This site on a receiver box response regulator from Halobacteria mixes small nonpolar patches with acidic side chains and arginines. A binder has to cover those patches while accommodating charges of both signs, which are costly to strip of water. The structures and binding outcomes described here are all computed, not measured.

Target: MGERAETDPTILLVEDNPGDVRLIEEALQEPVNSLYITRNGREALDFLHRRNEFSDAPRPDVVLLDLNLPKVDGGQVLDEIRSDPDLAHIRVVVITSARAEHTALEPGAINEEDFITKPADPDEFLARVRTVIFD

Starting antibody Fv: VH: EVQLVESGGGLVQPGGSLRLSCAASGFTVSKYGMHWVRQAPGKGLEWVARIDPSQFRKNYADSVKGRFTISADTSKNTAYLQMNSLRAEDTAVYYCARSQGKGYLDYLAYWGQGTLVTVSS VL: DIQMTQSPSSLSASVGDRVTITCRASQDIYDALAWYQQKPGKAPKLLIYSASTLQSGVPSRFSGSGSGTDFTLTISSLQPEDFATYYCQQWYSYPLTFGQGTKVEIK

Predicted starting complex, target first:
């Protein structure tokens, strides 16, 4: 039987809101040892392409992407992931305060199961994030 | 118990160099953001630099950018501040500090007692 | 850079008084604000993070409020050990910045 660490994904969180960063960090505190955080779209793309400060960054298995990002918006980040053959396999889970039909994303860009609408209740948000990571 | 012990402060002439060390215990330096914060005599707090190897991050205040280098040695569980081209305005008590949480949460729950750097001709 | 402006710069108060210190950010920092207490010759001590979350071991007479640009630290009933200098700090973006400090003196 393999150790649980072999099933722990490498996660890139792209989130501007420090409160949401803190909640997700707490949700994934144990046993996840591979949570990486970027706070805008430029940093996210540099991480994914291993540019600048991120030259030694690992490839993520999952990107948790907030659409409301300063500088480079989340839709642009998603488009770059999908258009690069070296990144297109990465699972992207969108986190947003708006439902999918109210976002700037093209219809069908994200499956409903990979879409998290931020709830008002922090505990419900943590539960949703854990479900996505461990299902 | 988390502890931080600074060392390496002293008297140095303008244009000189000094390396500060922050020996950590109770946690692994590569897993948290490590910071330097300074306080000139009779003045307030000024953030200087941070390193978080787990997030591939180094950041500097504009006043020290290009002159100071932050680093960490995981094998010695120690963070360093290399200070070059020192100026009189760099005279301060230098505190080492660590964030409470991991990642990007840069509120500073753990502090050393500080080491004095005096830059004087 | 995000400037943090504290008010007042100093105040005198008596034991038992309710003390209020304000901190204003030059731009929206959401709740990315911390408060520190510093006594002469000592390192700062974290009191409050995320604008309103009390650090473990800090007495409940300390509380914080605010979001966006305007933040408040309140000491509900000042004690002799509370005479110190208080700093706010934002961690929304680099460089991290502190307010200039508020000195609370006994009188």
């Amino acid at each position: 039987m393999g150790e649980r660490a072999e099933t722990d994904p490498t996660i890139l969180l792209v989130e501007d809101n420090p409160g949401d960063v803190r909640l997700i960090e707490e949700a994934l505190q144990e046993p996840v040892n591979s949570l990486y955080i970027t706070r805008n779209g430029r940093e996210a793309l540099d991480f994914l392409h291993r540019r600048n400060e991120f030259s030694d960054a690992p490839r993520p298995d999952v990107v948790l992407l907030d659409l409301n990002l300063p500088k480079v918006d989340g839709g642009q980040v998603l488009d770059e992931i999908r258009s690069d053959p070296d990144l297109a396999h990465i699972r992207v889970v969108v986190i947003t305060s708006a439902r999918a039909e109210h976002t700037a994303l093209e219809p069908g860009a994200i499956n409903e199961e990979d879409f998290i609408t931020k709830p008002a209740d922090p505990d419900e948000f943590l539960a949703r994030v854990r479900t996505v990571i461990f299902d | 118990e988390v502890q931080l012990v600074e060392s390496g402060g002293g008297l140095v002439q303008p244009g000189g160099s000094l390396r500060l060390s922050c020996a950590a215990s109770g946690f692994t330096v590569s897993k948290y953001g490590m910071h330097w914060v300074r306080q000139a005599p009779g003045k307030g707090l000024e953030w200087v630099a941070r390193i978080d190897p787990s997030q591939f991050r180094k950041n500097y205040a504009d006043s020290v950018k290009g002159r100071f280098t932050i680093s960490a040695d995981t094998s010695k569980n120690t963070a360093y501040l290399q200070m070059n081209s020192l100026r009189a305005e760099d005279t301060a008590v230098y505190y080492c500090a660590r964030s409470q949480g991991k990642g990007y949460l840069d509120y500073l729950a753990y502090w050393g007692q500080g080491t004095l750097v005096t830059v004087s001709s | 850079d995000i400037q943090m402006t504290q008010s007042p710069s100093s105040l005198s108060a008596s034991v038992g008084d309710r003390v209020t210190i304000t901190c204003r950010a030059s731009q929206d920092i959401y709740d990315a604000l911390a408060w520190y207490q510093q006594k002469p010759g000592k390192a700062p001590k974290l009191l409050i993070y995320s604008a309103s979350t009390l650090q473990s071991g800090v007495p409940s007479r300390f509380s914080g409020s605010g979001s966006g640009t305007d933040f408040t630290l309140t000491i509900s009933s000042l004690q002799p050990e509370d005479f110190a200098t208080y700093y706010c700090q934002q961690w929304y973006s680099y460089p991290l910045t502190f307010g200039q400090g508020t000195k609370v003196e006994i009188k």

Numbering is sequential along each chain. Binder residues are marked heavy or light, and all others belong to the target.

## Design 1: heavy Y104F

Heavy Y104, in CDR-H3, rests against target I37. The heavy Y104F variant is predicted to bind more strongly than the starting design and is carried forward.

The phenylalanine lies against both I37 and R39. Heavy K102 reaches E25 and light S50 hydrogen-bonds to R22, while heavy Q55 loses contact with Y36. This patch probably suits a ring with no hydroxyl to desolvate.

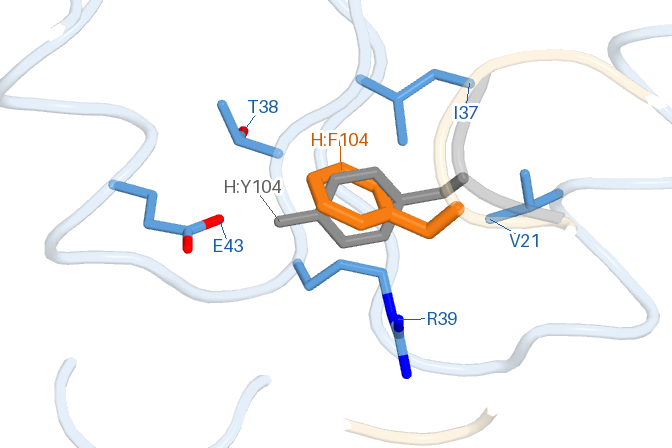
Heavy Y104F, with the old side chain gray, the new one orange, and target V21, I37 and R39 blue. Here and below, any dashes link polar atoms that lie close in one sampled model; the text follows the consensus of the predictions, so the two can differ.

## Design 2: heavy Y32F and L105V, light D31T

Heavy L105 sits against V21 and R22, while heavy Y32 only grazes E30 and light D31 grazes P18 and G19. This variant is modelled to bind far less tightly than the best design so far and is set aside.

No reliable pose emerges. Valine may be too short to replace the leucine, but the three substitutions cannot be separated.

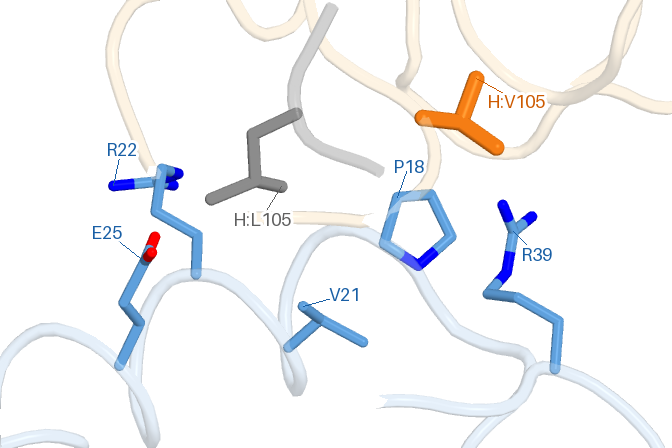
Heavy L105V overlaid on the earlier pose, near target V21, R22 and E25.

## Design 3: heavy L105D, light Y94D

Heavy L105 touches V21 and R22, and light Y94 has no lasting target contact. With both aspartates in place, predicted binding rises, making this the best design so far.

Heavy D105 forms a salt bridge with R22, whereas light D94 finds no steady partner. Heavy R57 loses its bonds to I37 and E43, and heavy K102 leaves E25. The new charge pair likely outweighs these losses, although this design isolates neither substitution.

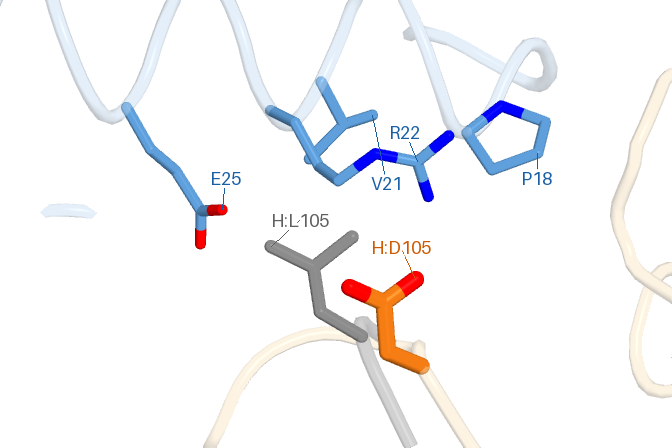
Heavy L105D beside target V21, R22 and E25.

## Design 4: light W91E

Light W91, in CDR-L3, only brushes R39. The glutamate variant is predicted to bind far less strongly than the best design so far and is dropped.

Its position on the target is uncertain, and the tryptophan's faint contact does not explain so large a loss.

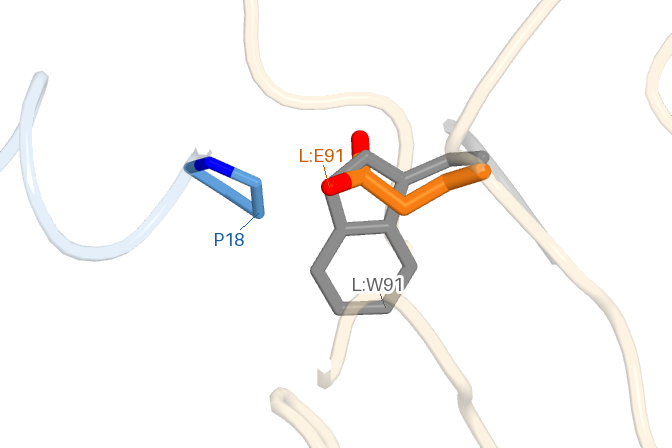
Light W91E overlaid on the earlier pose, with target P18.

## Design 5: heavy F104Y, light W91E and P95V

Heavy F104 covers V21, I37 and R39. Light W91 brushes R39, and light P95 makes no steady contact. Computed binding is much weaker than for the best design so far, so none of these is kept.

The complex cannot be placed reliably. Restoring the hydroxyl and repeating light W91E may both hurt, and losing proline could loosen the loop.

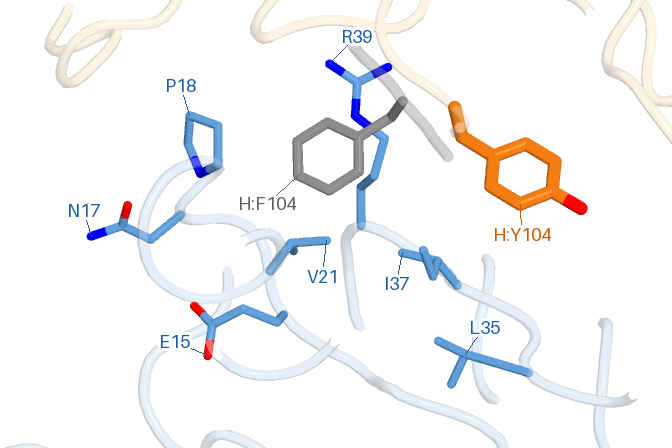
Heavy F104Y overlaid on the earlier pose, near target V21, I37 and R39.

## Design 6: heavy A109D, light W91E

Heavy A109 has no steady target contact, and light W91 grazes R39. With both substitutions in place, predicted binding stays about level, and design 3 remains the best design so far.

Heavy D109 has no steady partner either, and light E91 still only grazes R39. Heavy R57 regains its salt bridge with E43, and the heavy G103 backbone hydrogen-bonds to E25 and R39. Heavy F56 loses F54, and heavy F104 loses I37. Comparison with design 4 suggests that heavy A109D offsets the glutamate, perhaps by shifting CDR-H3.

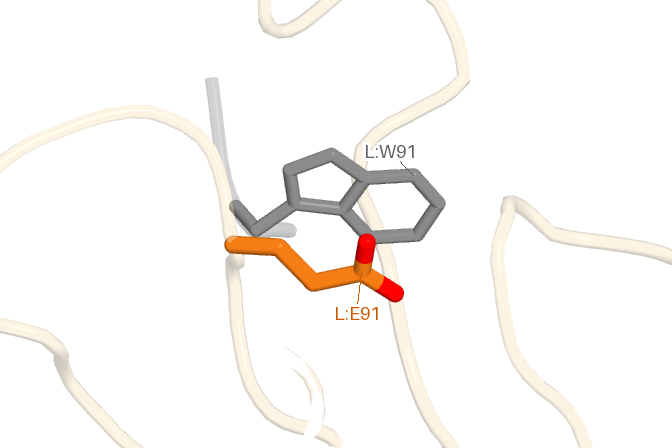
Light W91E, with no target residue near enough to draw.

## Design 7: heavy F56Y and F104N, light Y30R

Heavy F56 nestles among target Y36, F54, D56, A57 and P58, and heavy F104 covers V21, I37 and R39. Light Y30 hydrogen-bonds to D16 and touches N17 and P18. The variant is expected to bind far less strongly than the best design so far and is discarded.

No dependable pose is found. Trading two contacting rings for polar side chains is a plausible cause, but their separate effects are unknown.

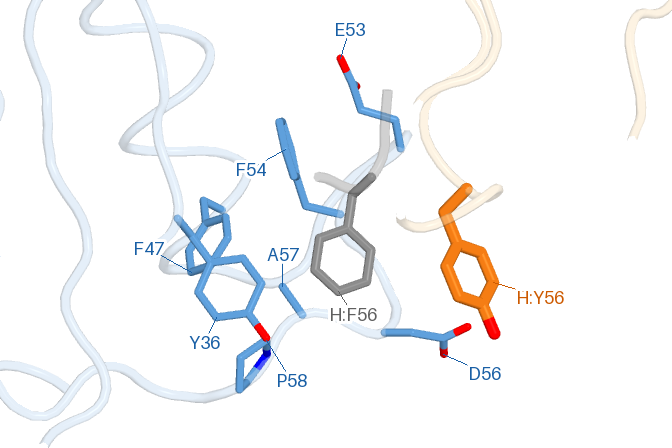
Heavy F56Y overlaid on the earlier pose, among target Y36, F54 and P58.

## Design 8: heavy Q55L and R57W, light W91Y

Heavy Q55 hydrogen-bonds to the backbone of L35 and I37 and touches Y36. Heavy R57 sits near the like charge of R39, which light W91 brushes. This variant is modelled to bind much less tightly than the best design so far and is not kept.

Its contacts are unresolved. Leucine cannot reproduce glutamine's hydrogen bonds to the strand, which may be part of the cost.

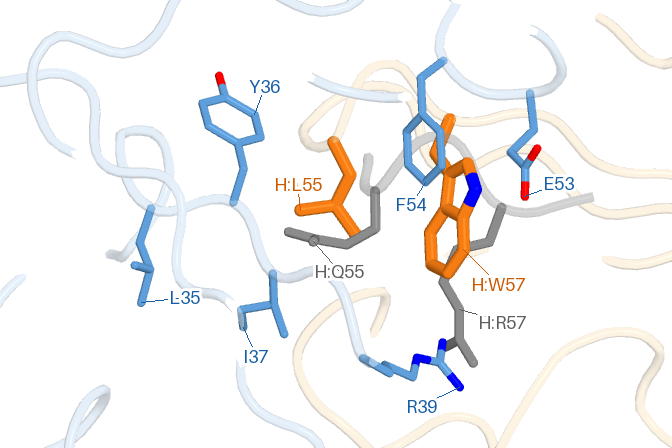
Heavy Q55L and R57W near target L35, Y36, I37 and R39.

## Design 9: light Y30I, S50M and Y92F

Light Y30 and light Y92 both hydrogen-bond to D16, and the former also touches N17 and P18. Light S50 grazes R22. With these substitutions in place, predicted binding falls sharply, and all are dropped.

Light I30 touches N17, light M50 touches R22, and light F92 touches P18. Both hydrogen bonds to D16 are gone, and nonpolar contact apparently fails to compensate.

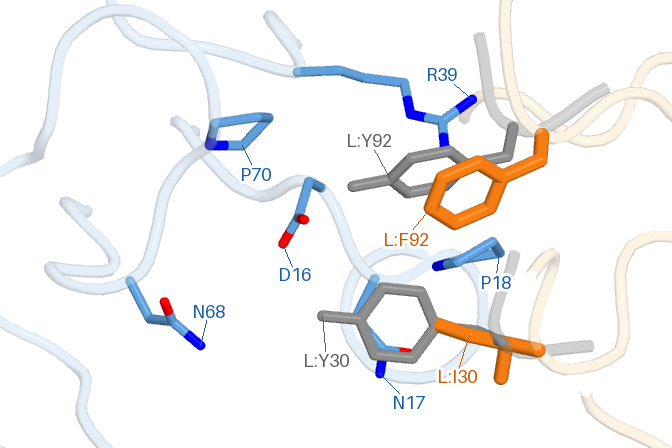
Light Y30I and Y92F near target D16, N17 and P18.

## Design 10: heavy F104Y and D105Y, light Y30D

Heavy F104 covers V21, I37 and R39, heavy D105 pairs with R22, and light Y30 engages D16, N17 and P18. The variant is predicted to bind far less strongly than the best design so far and is set aside.

No trustworthy pose results. Removing the partner of R22 and placing an acid near D16 could both contribute.

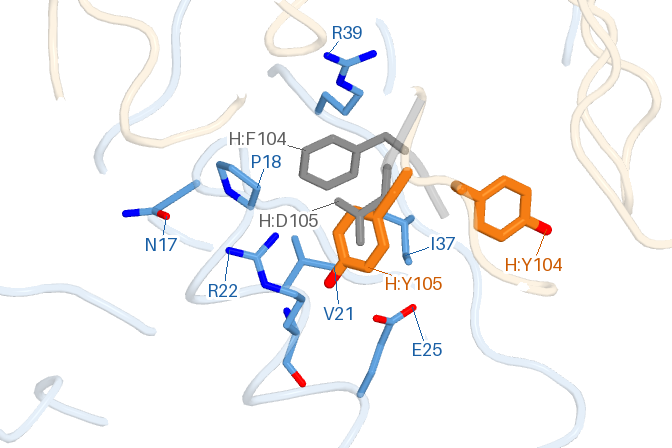
Heavy F104Y and D105Y overlaid on the earlier pose, near target R22, I37 and R39.

## Design 11: heavy F104G, light Y30Q

Heavy F104 lies on V21, I37 and R39, and light Y30 on the stretch from D16 to P18. Modelled binding is much weaker than for the best design so far, so both rings stay.

The variant has no well-defined pose. Glycine probably leaves the nonpolar patch uncovered and makes the loop more flexible, though light Y30Q may share responsibility.

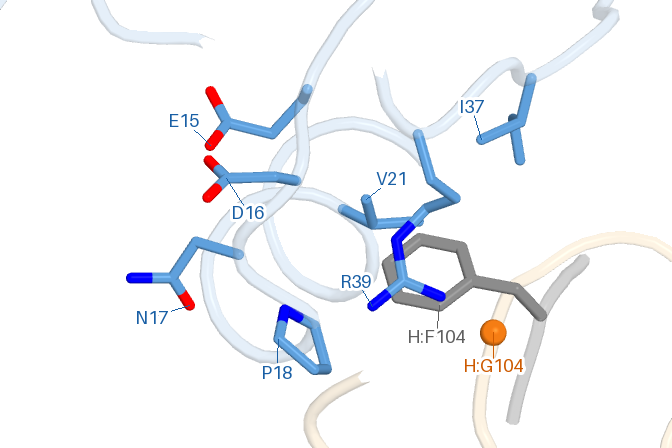
Heavy F104G near target V21, I37 and R39.

## Design 12: heavy D105L

Heavy D105, salt-bridged to R22, returns to leucine. With this substitution in place, predicted binding falls steeply, and the aspartate is retained.

The binder can no longer be positioned with confidence. Because light D94 is still present, this result isolates heavy D105 and supports charge pairing as the reason for the gain in design 3.

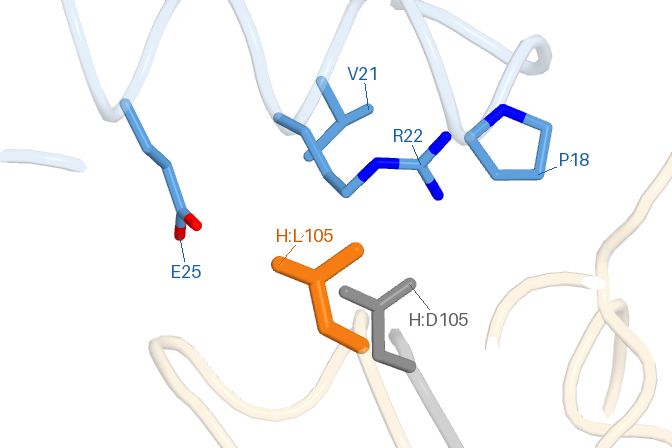
Heavy D105L beside target V21, R22 and E25.

## Design 13: heavy N59K and G103D

Heavy N59 grazes E53, and heavy G103 grazes E25 and I37. The variant is expected to bind far less strongly than the best design so far and is discarded.

Heavy K59 gains a salt bridge with E53, and heavy D103 brushes R39. Heavy R57 replaces heavy F56 against F54, heavy Q55 loses its bond to L35, and light D94 approaches the like charge of E43. The loop may need its glycine, and an added salt bridge evidently guarantees no gain.

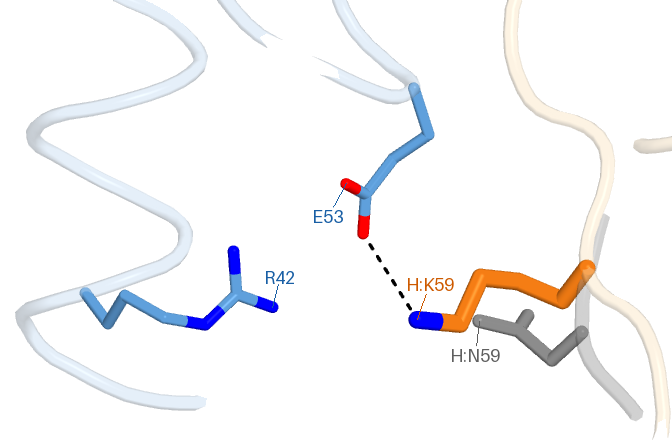
Heavy N59K with target R42 and E53.

## Design 14: heavy D52I and F56Y, light S50V

Heavy D52 has no steady contact, heavy F56 sits among target Y36, F54, D56, A57 and P58, and light S50 grazes R22. This variant is modelled to bind more tightly and becomes the best design so far.

Heavy Y56 keeps the ring's contacts except F54, light V50 rests on R22, and heavy I52 has no steady partner. Heavy R57 bonds again to the I37 backbone and E43, and heavy N59 hydrogen-bonds to E53, while light Y30 loses its bond to D16. CDR-H2 may be better seated, but no single substitution can take the credit.

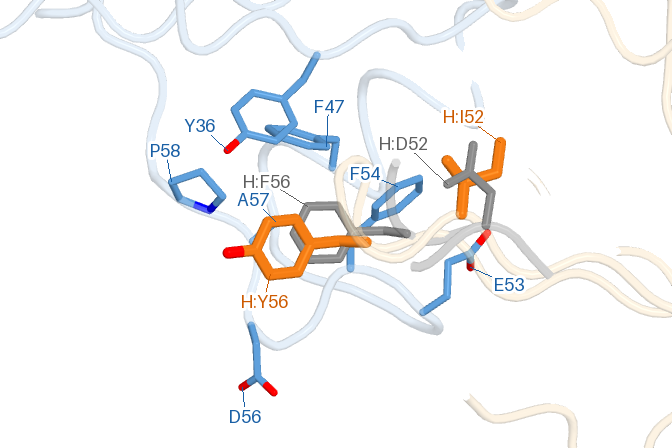
Heavy F56Y and D52I with target Y36, E53, F54 and P58.

## Design 15: light W91E

Light W91 now makes a backbone hydrogen bond to R39. With glutamate in place, predicted binding stays about level, and the substitution is not adopted.

Light E91 only brushes R39, and both heavy D105 and light V50 lose R22. The contacts do not explain why these losses are tolerated. The contrast with design 4 suggests that the surrounding sequence matters.

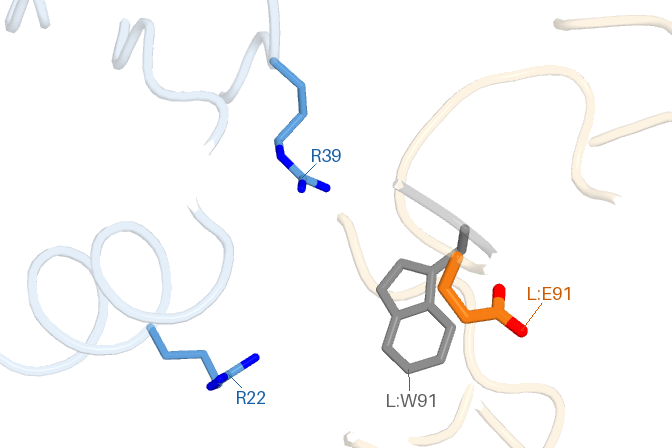
Light W91E with target R22 and R39.

## What the predictions favor

The overall best is design 14, predicted to bind far more strongly than the start, with a confidently modelled interface. It carries heavy D52I, F56Y, Y104F and L105D, and light S50V and Y94D.

Final sequence: VH: EVQLVESGGGLVQPGGSLRLSCAASGFTVSKYGMHWVRQAPGKGLEWVARIIPSQYRKNYADSVKGRFTISADTSKNTAYLQMNSLRAEDTAVYYCARSQGKGFDDYLAYWGQGTLVTVSS VL: DIQMTQSPSSLSASVGDRVTITCRASQDIYDALAWYQQKPGKAPKLLIYVASTLQSGVPSRFSGSGSGTDFTLTISSLQPEDFATYYCQQWYSDPLTFGQGTKVEIK

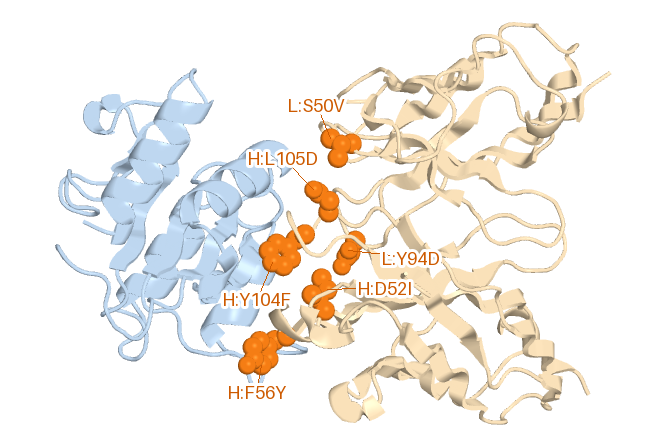
The final complex, with the target pale blue, the binder pale orange, and side chains that differ from the start as orange spheres.

The clearest predicted preferences lie in CDR-H3: phenylalanine at heavy 104 against I37 and R39, and aspartate at heavy 105 opposite R22. Heavy D106 and light D31 add salt bridges to R39 and R22, respectively.

Less directly, the models favor an aromatic ring at heavy 56 against Y36 and P58, with heavy Q55 and heavy R57 hydrogen-bonding to the strand backbone. They also favor tyrosines at light 30 and 92 around D16 to P18.

The predictions argue against leucine at heavy 105 and, from combined substitutions only, against small or polar residues at heavy 104, an acid at heavy 103, or removing those light-chain tyrosines. Light W91E is neutral at best, so tryptophan is the safer choice there.